Student: The target is a RelE/StbE family mRNA interferase toxin from a type II toxin-antitoxin system, with this sequence: MNKDQQKVDYSKTFDKQLRKSPLKIKIAFRRRLELFLQNSFHPILNNHPLSGKLAGYRSINITGDWRAIYSKANNTKGDTLIVFEMIGTHSQLYKN

The starting binder is a nanobody, numbered sequentially along its chain rather than by an antibody scheme: EVQLVESGGGLVQAGGSLRLSCVASGIDFDRSWLAWYRQPPGNERDWVATIMWDVAEYADSVKGRFTVSRDNAKNTLYLQMNSLEPEDTATYYCWDILNNIWGQGTLVTVSS

In silico complex, binder last:
Amino acid sequence: MNKDQQKVDYSKTFDKQLRKSPLKIKIAFRRRLELFLQNSFHPILNNHPLSGKLAGYRSINITGDWRAIYSKANNTKGDTLIVFEMIGTHSQLYKN
Amino acid sequence: EVQLVESGGGLVQAGGSLRLSCVASGIDFDRSWLAWYRQPPGNERDWVATIMWDVAEYADSVKGRFTVSRDNAKNTLYLQMNSLEPEDTATYYCWDILNNIWGQGTLVTVSS
């Protein structure tokens, strides 16, 4: 049984980005998601908030310079919804 | 409400084949990321295979012998297991990764 009642979803943007990514990245993300579900603050994830134009979002490391950007919300009953919004290399996510 | 029910386990001789099924309800099956894990007696659960959309990945120990597939019309995940070995003996579980829901498992016993 999960320690926390977390649900995960992904945006249309994330879906497109992950489908286009190399097979290695699809596999790496799945493994990091599994780790995230066990312990969202496991050190290897480097889970941290973002600032500036991405304020309100968080980042986790996938592999190499690949990152996944997510949002976190709680409903009125305290359930947590995690929505992965974007995935890409550092330059892809932070250009301009 | 999400529910996963595995079936198809049983006793089989080494070299034989089995097909496991995992029927899902209460989820958007087409969008689901689904996995098979197994738990050998007295051991922790080990990853077997994952399917994301039409992309399948396998543990090295089962690659070439096991095939994961899905039938979206039936909300069913399958694991075709060929060339079974005694080391494949385990309780097999399906897992809906996004909802983080596990089935109750189906026992596979491979006799020599």

Where do they meet?

Tutor: On a helical face of the target that includes L18, R19, K26, I27, F29, R30 and L33, and along a strand carrying V8, D9 and Y10. Every structure here is a prediction, and each effect on binding comes from a computational interface score rather than an experiment. Each round is compared with the baseline, the best design so far.

Student: What happens with the binder swaps W53→E, V55→R and E57→K?

Tutor: Computed binding goes down sharply, and the variant has no reliable placement. In CDR2, W53 rests against the target's L18, R19 and K26, while E57 forms salt bridges with its R30 and R31. Lysine would face those arginines with a like charge, a plausible cost, though the three swaps cannot be separated.

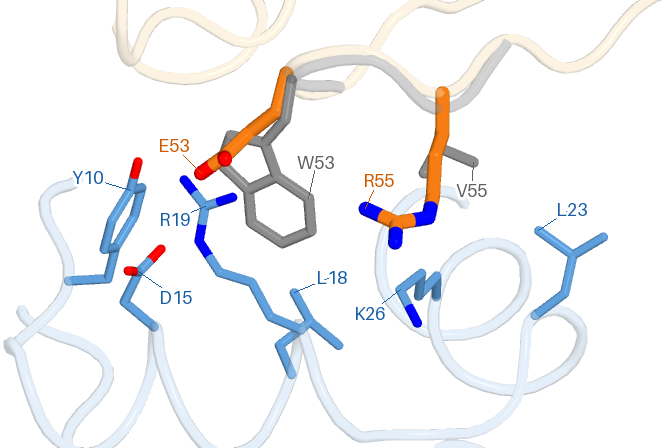
W53→E and V55→R, laid onto the baseline's pose near target L18, R19 and K26, with old side chains gray, new ones orange and target residues blue. Dashes in these pictures mark polar contacts in a single prediction; the text goes by what most predictions agree on, which may be fewer bonds.

Student: And M52→I, W53→Y and E57→D?

Tutor: That variant is far inferior by the score. M52 normally lies against the target's K26 and R30. Each swap keeps its broad chemical class, but together they leave the pose uncertain, so contacts cannot identify the cause.

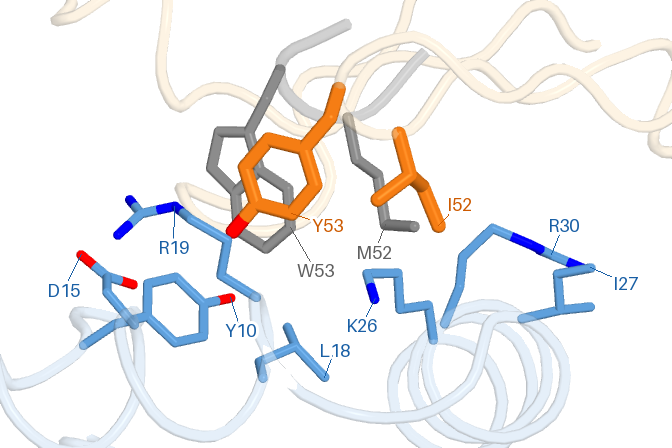
W53→Y and M52→I beside target L18, R19, K26 and R30.

Student: What about W53→E, E57→W and W95→N?

Tutor: Computed binding falls a long way, with no dependable pose. The set removes the acid facing the target's arginines and two tryptophans, including W95 of CDR3, which covers the target's E34 and L37. Any of these losses could contribute.

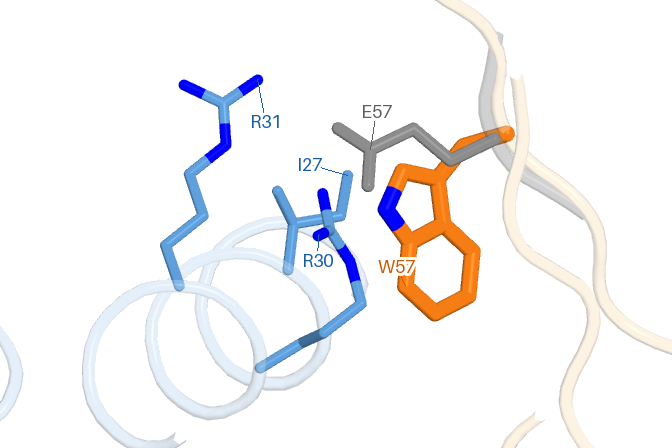
E57→W, laid onto the baseline's pose by target I27, R30 and R31.

Student: How do T50→S, I97→T and N100→G fare?

Tutor: They are much inferior by the score, and the docking is unresolved. T50 and I97 both contact the target's R30, I97 also meets L33, and N100 only grazes N2. Trimming nonpolar surface around R30 may loosen the fit.

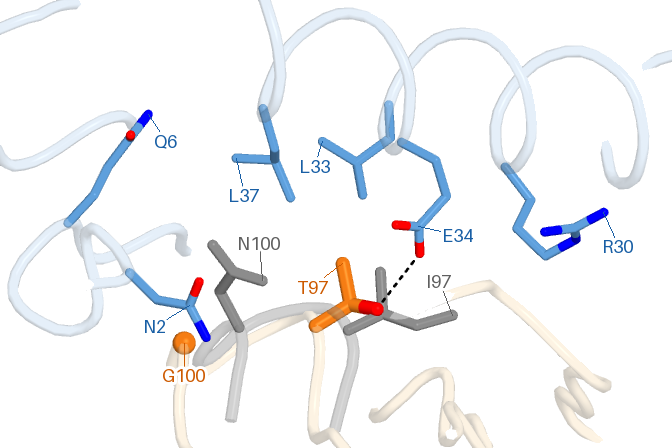
I97→T and N100→G with target N2, R30 and L33.

Student: Suppose the swaps are T50→R, I97→L and N99→R.

Tutor: Computed binding drops steeply, and no trustworthy pose emerges. An arginine at 50 would bring bulk and positive charge up to the target's R30. That is one suspect, but I97 changes shape too, as does N99, which just brushes the target's Q6.

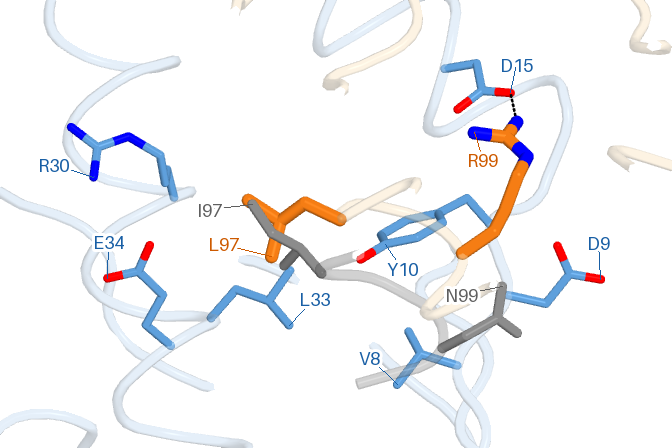
I97→L and N99→R near target V8, R30 and L33.

Student: What does W53→E do alone?

Tutor: It is inferior by the score, though less severely than the sets containing it, and its placement is uncertain. An acid might seem suited to the target's R19 and K26. But their long stems and L18 offer nonpolar surface, which tryptophan probably covers better.

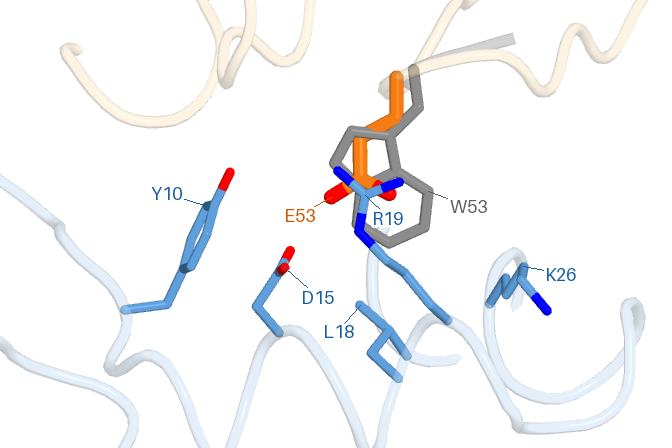
W53→E, laid onto the baseline's pose among target L18, R19 and K26.

Student: And the binder's R31→T, W33→F and W53→D?

Tutor: Computed binding goes far down, without a settled pose. In CDR1, R31 makes a salt bridge to the target's D9 and hydrogen bonds with Y10, while W33 nestles among Y10, L18, F29 and L33. Both shrink as position 53 turns acidic, so the blame cannot be assigned.

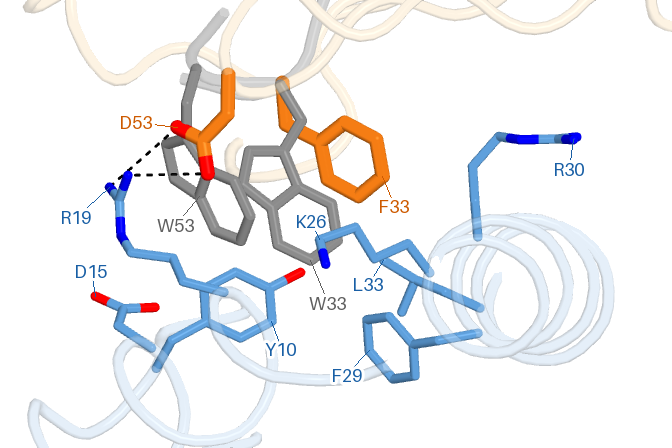
W33→F and W53→D with target Y10, R19, K26 and F29.

Student: What about the binder's R31→H by itself?

Tutor: By the score it is greatly inferior, and the complex cannot be modelled reliably. Histidine is shorter and mostly uncharged. It presumably cannot both pair with the target's D9 and hydrogen-bond to the backbone of Y10, as arginine does.

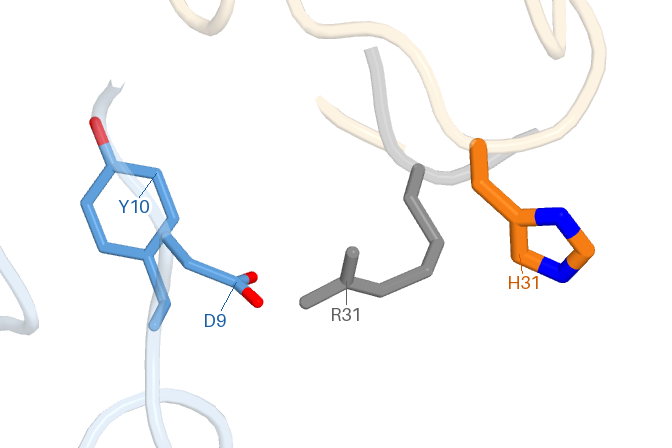
Binder R31→H beside target D9 and Y10.

Student: How about W33→E, T50→D and N100→Q?

Tutor: There is a large fall in computed binding, and the pose is in doubt. Glutamate at 33 would put a charge among the target's Y10, F29 and L33, where shedding water is likely to be costly. The other swaps may add to that.

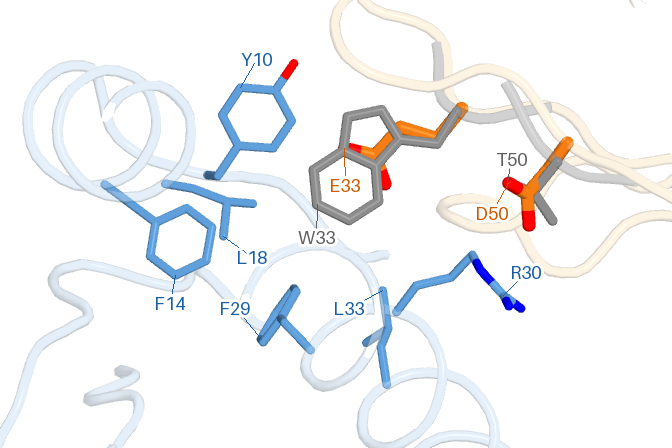
W33→E and T50→D, laid onto the baseline's pose by target Y10, F29, R30 and L33.

Student: What comes of L98→V?

Tutor: It proves far inferior by the score, with no clear docking. L98 in CDR3 shares a backbone hydrogen bond with the target's V8 and leans on V8 and Y10. Valine is shorter and branches nearer the backbone, which may spoil that fit.

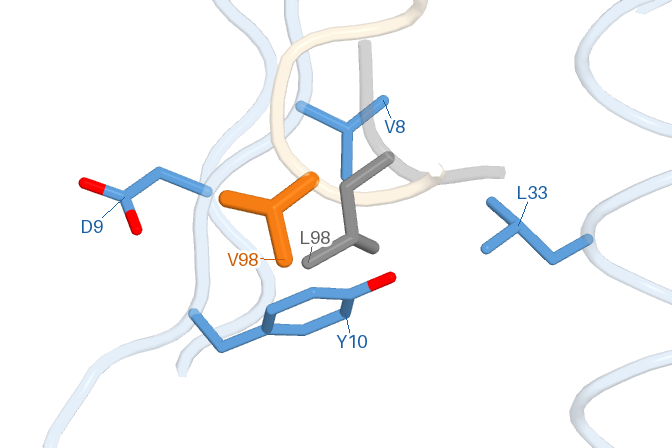
L98→V next to target V8 and Y10.

Student: And T50→Q?

Tutor: Computed binding goes down, and the placement is unreliable. Threonine sits against the target's R30, where the longer glutamine may lack room.

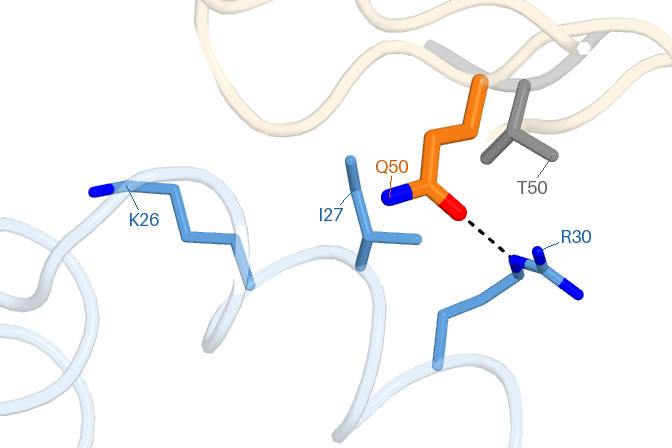
T50→Q near target K26, I27 and R30.

Student: What about I97→V, L98→G and N99→Q?

Tutor: The set is heavily inferior by the score and yields no firm pose. Glycine removes the side chain lying on the target's V8 and Y10, and valine offers less to R30 and L33. Lost packing is a reasonable guess.

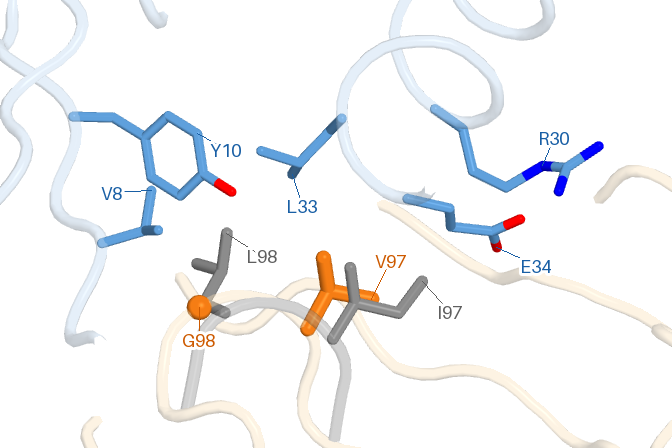
L98→G and I97→V with target V8, Y10, R30 and L33.

Student: How do W53→L, V55→W and N99→S do?

Tutor: Computed binding goes up, and this becomes the baseline. L53 keeps the target's L18 and R19, exchanging K26 for Y10. Where valine only skimmed L23 and K26, W55 presses on both and on L18. S99 makes no lasting contact.

Elsewhere, W33 trades L18 for F14, M52 trades K26 for F29, and I97 loses R30. Fuller coverage of the nonpolar helical patch may explain the gain, but no swap is isolated.

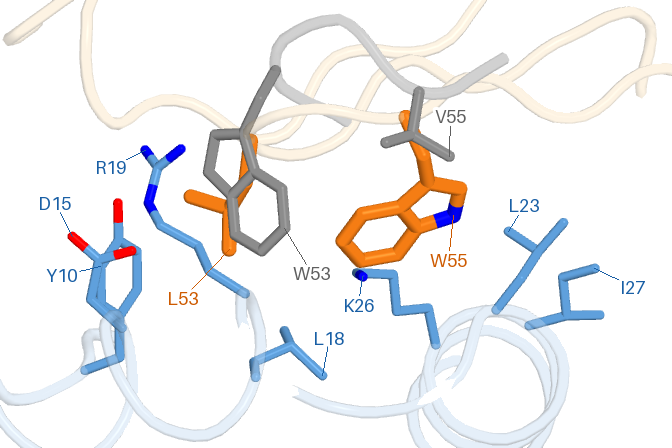
W53→L and V55→W among target L18, R19, L23 and K26.

Student: What does E57→D do on that baseline?

Tutor: It is superior by the score and is carried forward. Aspartate keeps the contacts with the target's I27 and R30, including the R30 salt bridge, but loses the bridge to the target's R31. The shorter acid may hold R30 more neatly, though the contacts alone do not explain the gain.

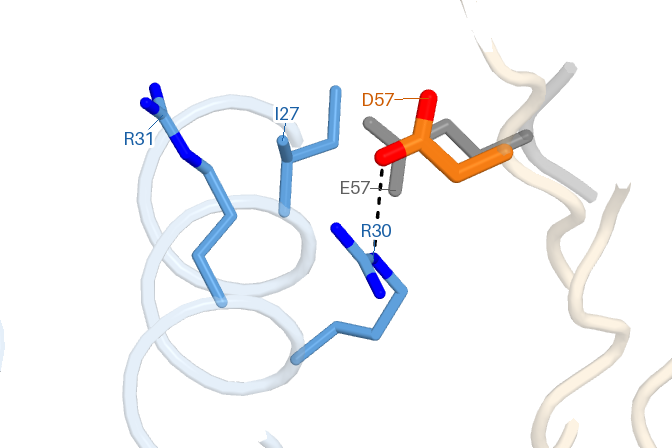
E57→D facing target I27, R30 and R31.

Student: And the binder's R31→N, D57→E and I97→L?

Tutor: Computed binding declines steeply, leaving the pose undetermined. This undoes the previous swap and removes the charge that pairs with the target's D9. I97 by now only skims V8, L33 and L37, but its share is unknown.

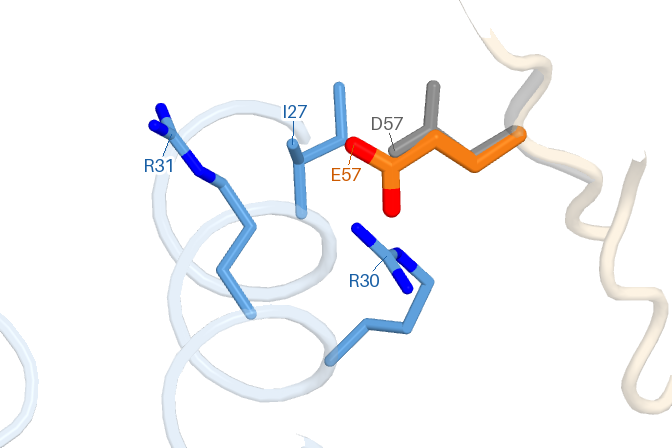
D57→E, laid onto the baseline's pose near target I27, R30 and R31.

Student: What happens with L53→F, W55→F and W95→Q?

Tutor: The trio is superior by the score and becomes the baseline. F53 adds the target's K26 to L18 and R19. W55 has only K26 in the outgoing baseline, whereas F55 reaches L23, K26 and I27. W95 was merely grazing L37, Q95 has no stable contact, and M52 loses F29. The two phenyl rings may cover the helices better together, although the credit belongs to the whole set.

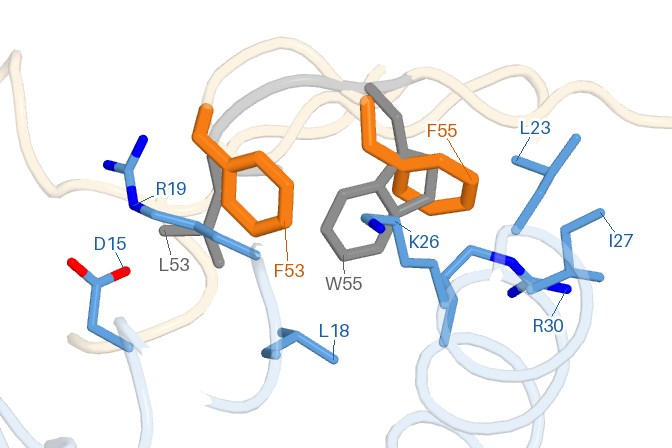
W55→F and L53→F against target L18, R19, L23, K26 and I27.

Student: What about the binder's R31→I, W33→M and T50→E?

Tutor: Computed binding goes down by a wide margin, with no credible pose. Isoleucine cannot form a salt bridge with the target's D9, methionine lacks the broad ring that meets Y10, F14, F29 and L33, and glutamate may crowd R30. All three are plausible costs.

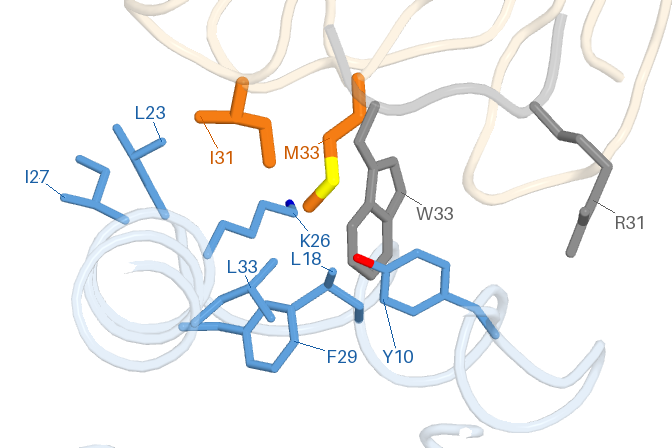
W33→M and binder R31→I with target Y10, F29 and L33.

Student: And D57→S?

Tutor: It is far inferior by the score, and the docking becomes uncertain. Serine cannot make the salt bridge to the target's R30. Since the baseline has carried either glutamate or aspartate here, negative charge appears to matter.

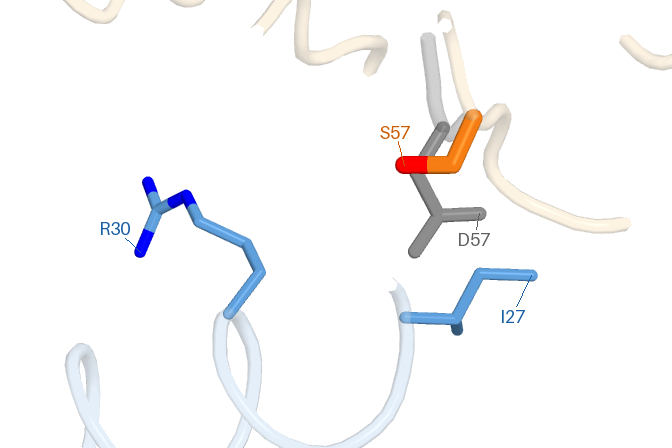
D57→S beside target I27 and R30.

Student: How does T50→S fare alone?

Tutor: Computed binding drops greatly, so the baseline stays. S50 still touches the target's R30, while F53 exchanges K26 for D15. Threonine's methyl group may help seat the loop, but such modest contact changes do not account for so large a loss.

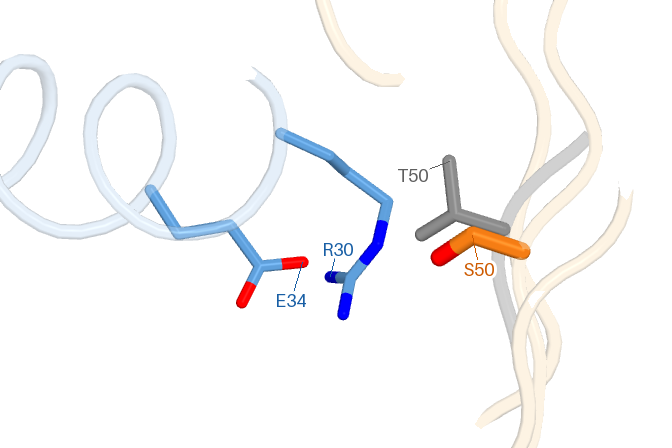
T50→S near target R30 and E34.

Student: Which design is best overall?

Tutor: The one carrying W53→F, V55→F, E57→D, W95→Q and N99→S. It is far superior to the start by the score, and its interface is predicted with confidence. Its sequence is: EVQLVESGGGLVQAGGSLRLSCVASGIDFDRSWLAWYRQPPGNERDWVATIMFDFADYADSVKGRFTVSRDNAKNTLYLQMNSLEPEDTATYYCQDILSNIWGQGTLVTVSS

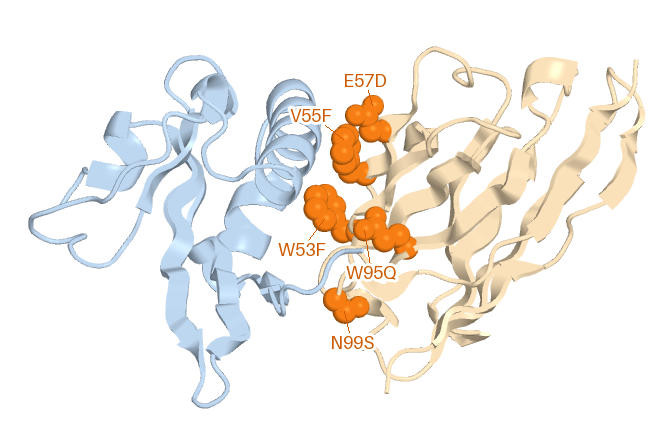
The whole final complex, with the target pale blue, the binder pale orange and side chains that differ from the start as orange spheres.

Student: So what does this target want from a binder?

Tutor: Along the target's strand, the predictions favor arginine at binder position 31 for D9 and Y10, and leucine at 98 for V8 and Y10. W33 fills the nonpolar patch of Y10, F14, F29 and L33, though it is only ever swapped in company.

On the helices, they favor hydrophobic side chains at 53 and 55, with paired phenylalanines the best combination tried for L18, R19, L23, K26 and I27. The target's R30 is surrounded by the binder's W47, T50 and M52 and paired with an acid at 57, preferably aspartate. Positions 95 and 99 need no steady contact in the best design.

They disfavor glutamate at 53, serine at 57, histidine at 31, valine at 98, and either serine or glutamine at 50. Even chemically similar side chains can sharply lower computed binding here, so shape seems to count alongside charge.